Redesigning a minibinder against a DUF2147 domain-containing protein

The target was a DUF2147 domain-containing protein from Flavobacteriaceae.

Target sequence: MKKIAVYLVLSAFVSVLFPQTKADKIIGEYWTETKEGKIEIFKKDNKYFGKIMWRKDARLDTENPDENLRDRSVIGVVFMKDFVFKKDKWVGGEVYSIENGGTYSGKMWLENNDDTLKMRGYLGLSLFGKTATFTRVE

Starting binder sequence: DEEEIEEEKEELKKNLERLKEIFAEAKKKGDKALFFEMLDESTRNFYRGLKMAFVVGHFDVPEEFKEPLRELAKEIREFLGVEEQ

Modelled complex:
Amino acid sequence: MKKIAVYLVLSAFVSVLFPQTKADKIIGEYWTETKEGKIEIFKKDNKYFGKIMWRKDARLDTENPDENLRDRSVIGVVFMKDFVFKKDKWVGGEVYSIENGGTYSGKMWLENNDDTLKMRGYLGLSLFGKTATFTRVE
Amino acid sequence: DEEEIEEEKEELKKNLERLKEIFAEAKKKGDKALFFEMLDESTRNFYRGLKMAFVVGHFDVPEEFKEPLRELAKEIREFLGVEEQ
Repeated sequence: MKKIAVYLVLSAFVSVLFPQTKADKIIGEYWTETKEGKIEIFKKDNKYFGKIMWRKDARLDTENPDENLRDRSVIGVVFMKDFVFKKDKWVGGEVYSIENGGTYSGKMWLENNDDTLKMRGYLGLSLFGKTATFTRVE
Repeated sequence: DEEEIEEEKEELKKNLERLKEIFAEAKKKGDKALFFEMLDESTRNFYRGLKMAFVVGHFDVPEEFKEPLRELAKEIREFLGVEEQ
């Protein structure tokens, strides 16, 4: 009884001291749809970012419009920038594509009990774009 | 949600009609440079998205707008004399 009750109280107390915001649910690591890449979503200065953590095909950033960046590894590139949480979505950010060097407006949301991350890249209207799917790393 | 989707569909319709007007004016005058000069930020982004959907092939579009957007992309491409990329 006392041992079990102490653990429950400590667990609840820790949760109160470090509350998990709804916006912070996106933080973590995710597999790309093919599982040939892994990304990390992280928070900085009250905004959300995405970084390439691993790829099966570790290549250089050869399509980058900035010639000074073309020799860098794509591993570690922060390709999702400045997303803010609003109305259950992360919006207002930009997404860089290593495949074509393009930069797009982005919005993200969670599905499937927070285990699936959707990211839509678009130009102008979000209806006019493409959606990528990521799955949370267990 | 439905309200945000309908708002974006109305904005899509506005951009489509405005881009058609810009194209028609440039075509009437036979002036390719005028086409680009008449674009504002909204119509420029719309034209770029049109190319991403029907020239590059990476973007999706709502089904109800697919054929009018495809036809406009084809007509603009033929007027400007650019090959598909």

All the structures and binding effects described here were predicted by computation, and none was measured at the bench.

Design 1. Phe46Leu and Lys51Ile were made together in helix 3 of the starting binder. Phe46 lay against target Phe128, while Lys51 had no consistent contact with the target. The pair was predicted to enhance affinity, and this design became the incumbent, carrying both replacements forward. Leu46 still met Phe128, and Ile51 stayed out of the interface. Binder Leu12 moved from target Leu125 to Phe128, and binder Glu8 and Asn45 picked up target Leu125 and Leu123, respectively. The smaller leucine may have let the target loop settle more closely, but neither replacement could be credited alone.

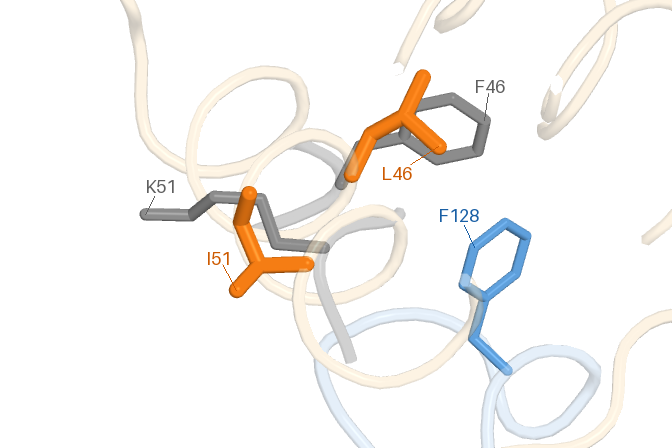
Phe46Leu and Lys51Ile with target Phe128, showing old side chains in gray, new ones in orange and the target in blue. These views use one predicted model apiece and draw its polar contacts as dashes; the discussion ignores those that don't recur across predictions.

Design 2. Leu46Tyr put a ring back where the incumbent's leucine touched target Phe128. The short version: binding was predicted to be much worse. The complex could not be modelled with confidence, so there were no new contacts to trust. Since phenylalanine had been accommodated here in the starting binder, the difficulty may have been burying tyrosine's extra hydroxyl in a tight, nonpolar site.

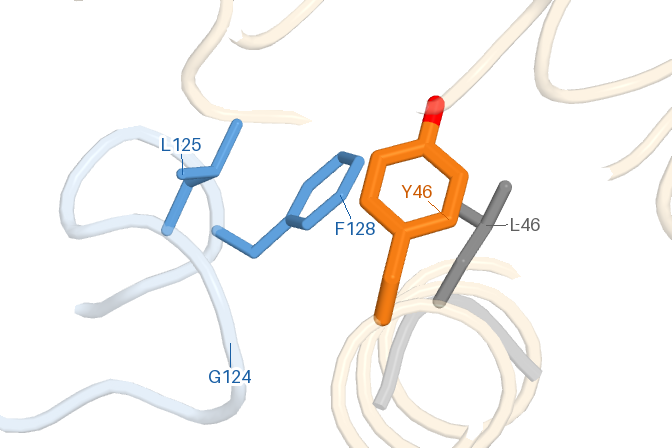
Leu46Tyr with target Gly124, Leu125 and Phe128.

Design 3. Glu8Asp in helix 1 was combined with Val61Ser in the loop after helix 3. Glu8 had lain along target Leu125, Ser126 and Leu127, hydrogen bonding to the Ser126 side chain and the backbone of Ser126 and Leu127; Val61 had rested on target Phe128. Together they were a large predicted loss for binding, and no reliable docking emerged. Aspartate may have been too short to reach those partners, and serine may have left the ring poorly covered; either or both could have been responsible.

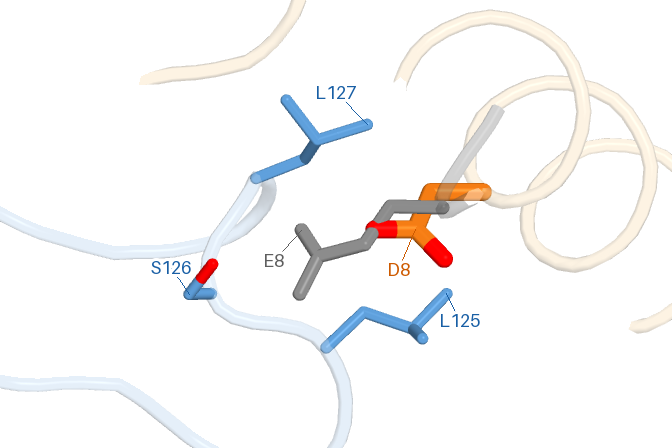
Glu8Asp with target Leu125, Ser126 and Leu127.

Design 4. Leu12Trp enlarged a helix 1 residue that, in the incumbent, sat against target Leu127 and Phe128. In the calculations, it appeared to compromise binding severely. The binder's position on the target became uncertain. A rigid indole was probably more than the space beside those two hydrophobic side chains could take.

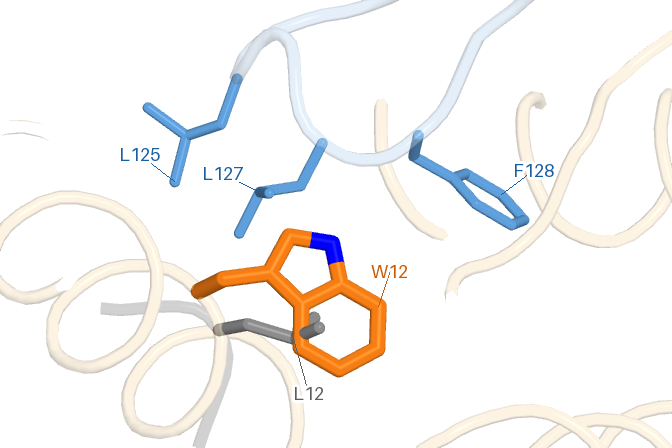
Leu12Trp with target Leu125, Leu127 and Phe128.

Design 5. Met52Trp replaced the helix 3 methionine that leaned on Tyr104, in a target strand. The prediction marked it as affinity-reducing. Tryptophan only grazed target Asn100, Tyr104 and Leu123, and binder Leu12 lost target Leu127. The flexible methionine presumably fitted itself to the tyrosine in a way the larger, flat ring could not.

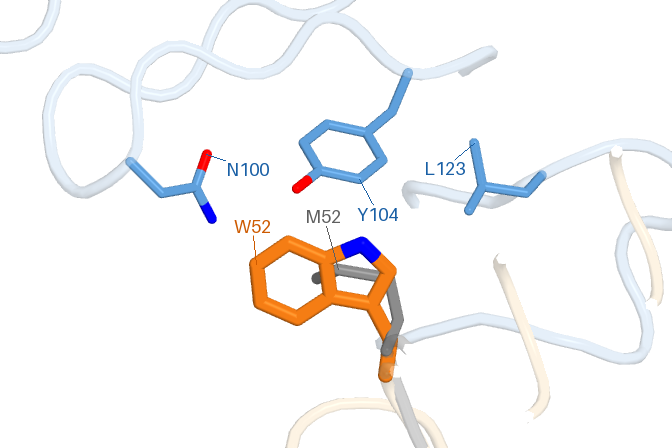
Met52Trp with target Asn100, Tyr104 and Leu123.

Design 6. Leu50Ile moved the branch point of a helix 3 side chain that only brushed target Phe128. In short, binding was expected to stay about the same, and the incumbent was kept. Isoleucine made the same glancing contact, which suggested that the interface had little means of telling the two isomers apart.

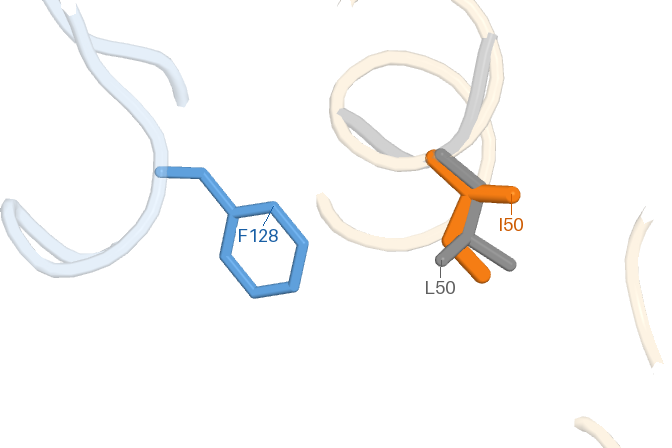
Leu50Ile with target Phe128.

Design 7. Glu8Arg reversed the charge of the helix 1 residue that hydrogen bonded to target Ser126 and Leu127. It was a heavy loss for predicted binding, with no dependable model of the complex. A carboxylate can accept hydrogen bonds from backbone amides and a serine hydroxyl, whereas arginine's side chain is a donor, so it probably could not hold the loop in the same way.

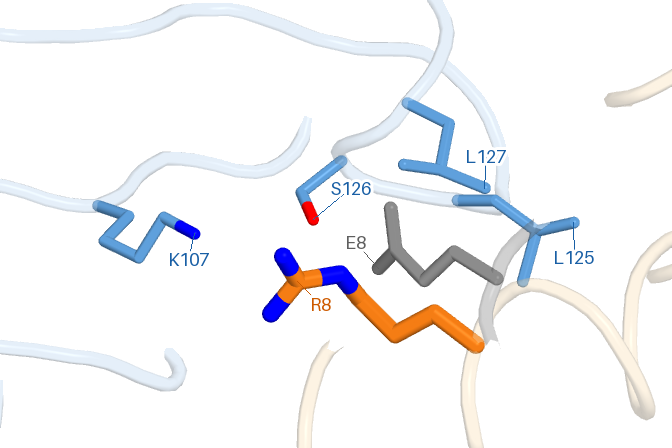
Glu8Arg with target Lys107, Leu125, Ser126 and Leu127.

Design 8. Asn45Met and Leu46Tyr changed neighbors in helix 3, where Asn45 had touched target Leu123 and Gly124, and Leu46 target Phe128. As modelled, the pair appeared to weaken binding greatly, and no convincing bound arrangement was found. Tyr46 alone had done the same in design 2 and was enough to account for the result. Methionine did not rescue it, but its own effect remained unknown.

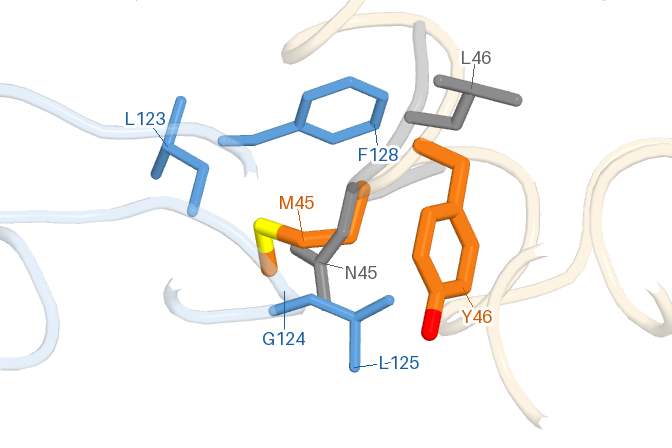
Asn45Met and Leu46Tyr with target Leu123, Gly124, Leu125 and Phe128.

Design 9. Glu8Leu put a hydrocarbon in place of the glutamate that ran along target Leu125 to Leu127. The computed verdict was reduced affinity, though the drop was smaller than with arginine. Leu8 kept contact with Leu127 alone and made none of the hydrogen bonds. Hydrophobic contact apparently could not make up for them, even on this leucine-rich loop.

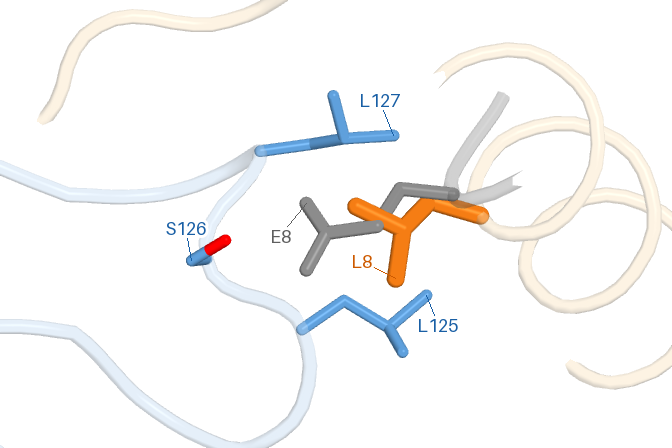
Glu8Leu with target Leu125, Ser126 and Leu127.

Design 10. Phe59Leu trimmed a binder loop residue that nestled among target Tyr104, Tyr122, Leu123, Phe128 and Gly129. The prediction, in brief, was worse binding. Leucine retained Tyr104, Leu123 and Gly129 but no longer reached Tyr122 or Phe128. Binder Leu12 also lost target Leu127 and Phe128, and binder Asn45 lost target Leu123, although binder Lys9 gained Leu127. The full ring seemed to bridge the target's strands and loop and to help seat the rest of the binder.

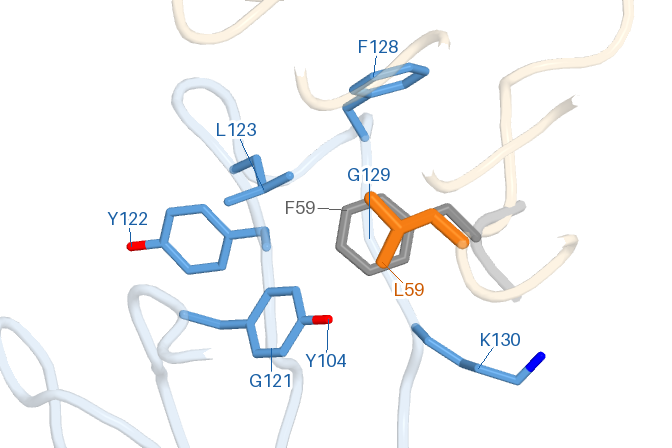
Phe59Leu with target residues including Tyr104, Tyr122, Leu123, Phe128 and Gly129.

Design 11. Gly49Met added a long side chain to helix 3, where glycine had made only faint contact with target Leu123 and Phe128. This was a major predicted loss for binding, and the binder could not be placed reliably. Methionine probably overfilled the gap between the helix and the target loop.

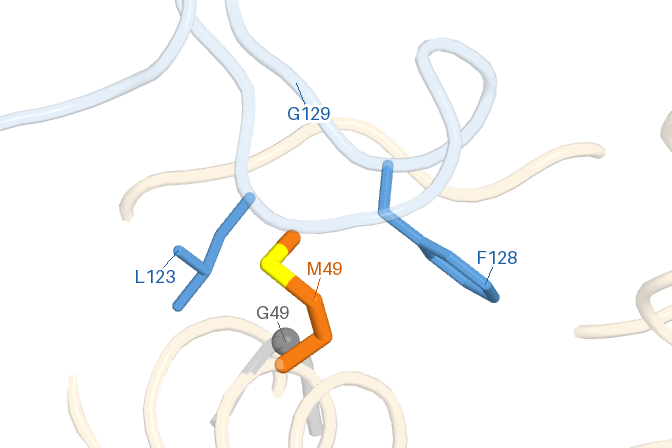
Gly49Met with target Leu123, Phe128 and Gly129.

Design 12. Glu8Ile placed a beta-branched, nonpolar residue where glutamate had bonded to target Ser126 and Leu127. By the calculations, it appeared to impair binding badly, leaving no trustworthy interface to inspect. Like leucine, isoleucine had no way to make those hydrogen bonds. Its branching next to the helix backbone may have explained why it fared worse still.

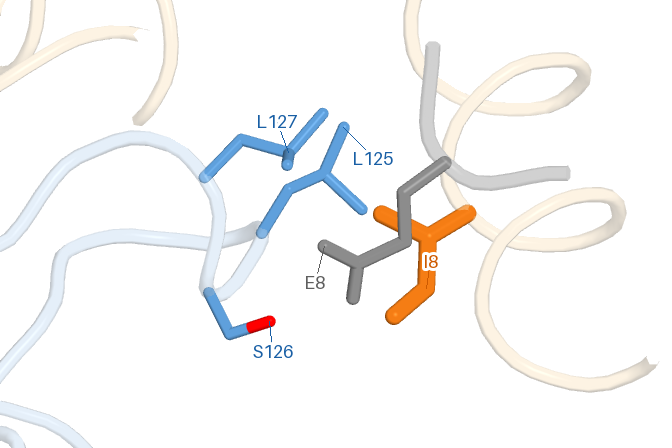
Glu8Ile with target Leu125, Ser126 and Leu127.

Design 13. Glu8Phe presented an aromatic ring to the stretch that glutamate had contacted, target Leu125 to Leu127. It was classed as strongly affinity-reducing in the prediction, and the bound geometry was unresolved. The likely cost was again the missing carboxylate, perhaps compounded by the bulk of the ring.

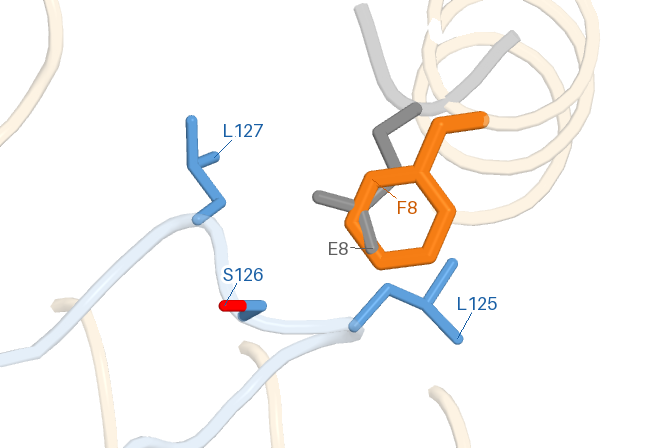
Glu8Phe with target Leu125, Ser126 and Leu127.

Design 14. Leu69Tyr changed the helix 4 leucine that touched target Phe128. The upshot was far poorer expected binding, without a credible model of the complex. Leu69 belonged to the nonpolar pocket around that ring, along with binder Leu12, Leu46, Phe59 and Val61. A larger side chain with a polar tip plausibly crowded the pocket, much as at position 46.

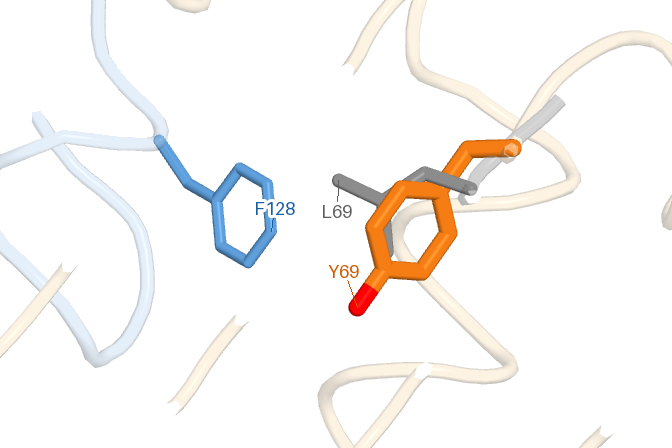
Leu69Tyr with target Phe128.

Design 15. His58Glu introduced an acid into the binder loop, where histidine had only skimmed target Asn100 and Lys130. The replacement was a predicted gain for binding and was carried forward in the new incumbent. Glu58 made only light contact with target Asn100, Gly129 and Lys130, so the contacts did not explain the gain. Longer-range attraction to Lys130 was a possibility, but no salt bridge was seen.

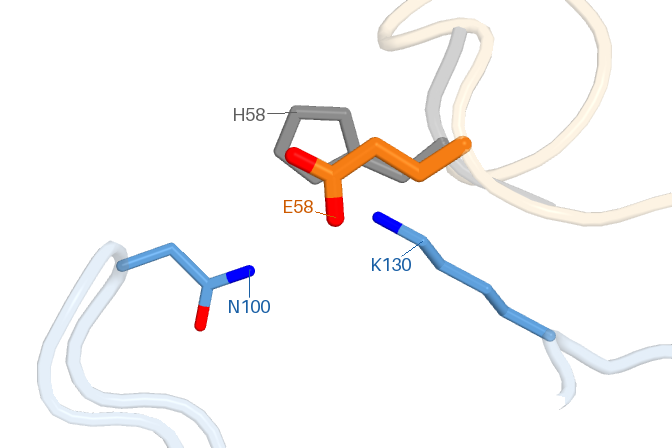
His58Glu with target Asn100 and Lys130.

Design 16. Val61Arg exchanged the binder loop valine on target Phe128 for a long, charged side chain. In the model, it appeared to undermine binding severely. Arg61 found no lasting partner on the target, binder Leu12 lost target Leu127 and Phe128, and binder Glu8 no longer lay snugly against target Ser126. A new hydrogen bond from binder Arg48 to the backbone of target Thr103 did not compensate. Removing a nonpolar wall of the pocket probably unsettled the target loop's fit.

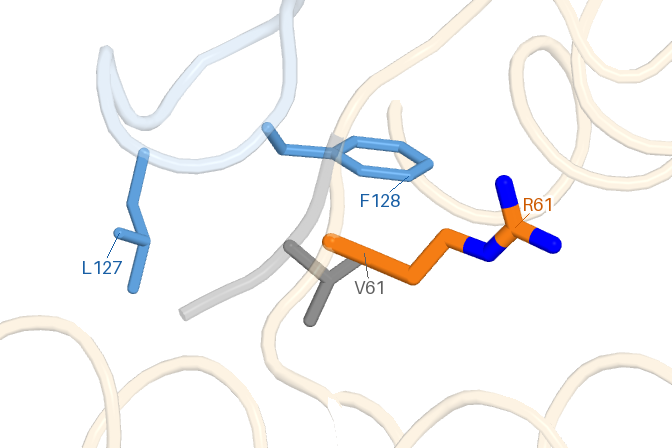
Val61Arg with target Leu127 and Phe128.

Design 17. Glu8Lys put an amine in place of the carboxylate that held target Ser126 and Leu127. Affinity was predicted to fall sharply. Lys8 still hydrogen bonded to Ser126 and touched Leu127, but the backbone bonds were gone and its charge lay close to target Lys107. Repulsion probably added to the cost of the lost bonds, as it may have with arginine.

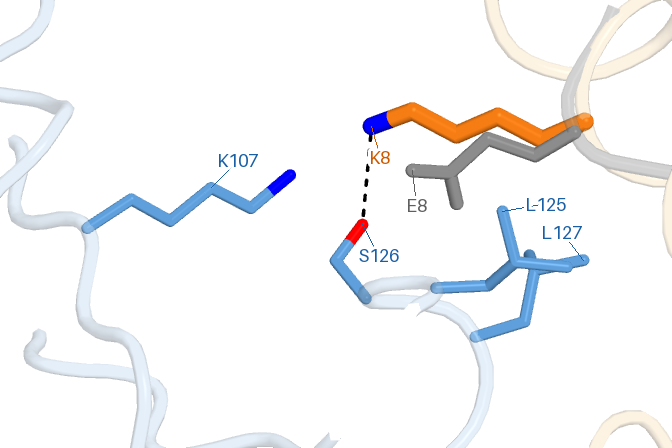
Glu8Lys with target Lys107, Leu125, Ser126 and Leu127.

Design 18. Glu8Val substituted a short, branched side chain for the glutamate alongside target Leu125, Ser126 and Leu127. Put briefly, modelled binding was much worse. Valine touched both leucines, and binder Leu12 gained target Leu125, but position 8 made no hydrogen bonds to the loop. Nonpolar contact again seemed a poor substitute, and beta branching may have hurt as it apparently had with isoleucine.

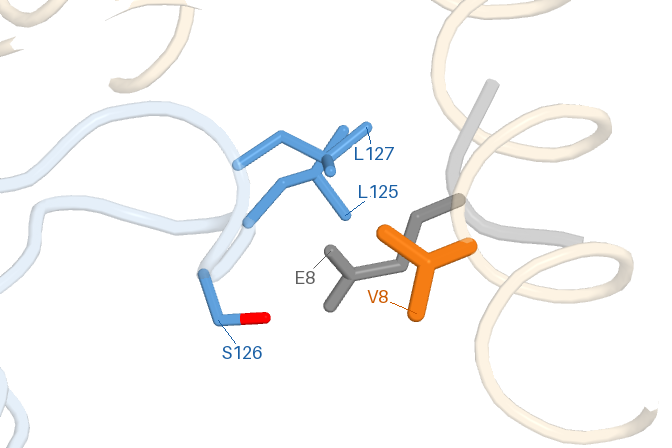
Glu8Val with target Leu125, Ser126 and Leu127.

Design 19. Gly49Ser added a small polar side chain at the helix 3 position that had just brushed target Leu123 and Phe128. According to the prediction, it appeared to boost binding, and this design became the incumbent. Ser49 hydrogen bonded to the backbone of Leu123 and rested against Phe128, while binder Lys9 gained target Leu127. Serine was apparently small enough for the gap that methionine had not suited, and its hydroxyl found a partner there.

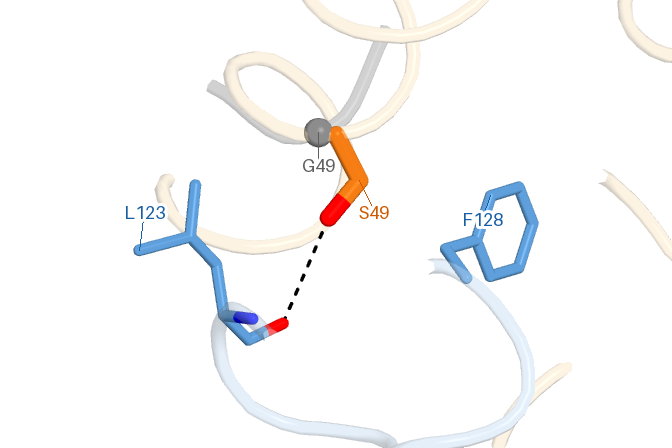
Gly49Ser with target Leu123 and Phe128.

The best design overall was design 19, which carried Phe46Leu, Gly49Ser, Lys51Ile and His58Glu. It was predicted to bind far better than the starting binder, and its interface was modelled with confidence.

Final binder sequence: DEEEIEEEKEELKKNLERLKEIFAEAKKKGDKALFFEMLDESTRNLYRSLIMAFVVGEFDVPEEFKEPLRELAKEIREFLGVEEQ

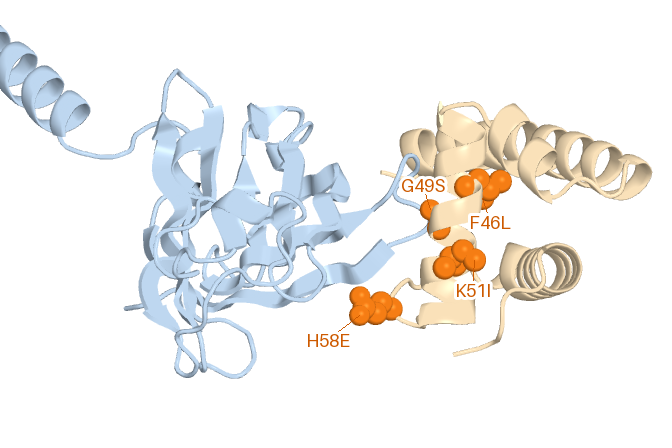
The whole final complex, with the target in pale blue, the binder in pale orange and the side chains that differ from the start as orange spheres.

The predictions favored a binder that enclosed the target loop from Leu123 to Phe128. Target Phe128 was best served by a close-fitting pocket, with aliphatic residues at binder positions 12, 46, 61 and 69 and a phenylalanine at 59 that also reached the target's strands. Methionine at binder position 52 suited target Tyr104 better than tryptophan did.

They also favored hydrogen bonds to the target's backbone. Binder Glu8 held target Ser126 and Leu127, and every design that replaced it fared worse, although aspartate was never tried alone. A small donor at binder position 49 reached target Leu123. Binder Asp60, which was never varied, paired backbone to backbone with target Gly129 and formed a salt bridge with target Arg120 in the final model, while glutamate was preferred to histidine at nearby position 58. The things to avoid, on these predictions, were nonpolar or positive residues at 8, tryptophan at 12, tyrosine at 46 or 69, a long side chain at 49, loss of the ring at 59 and arginine at 61.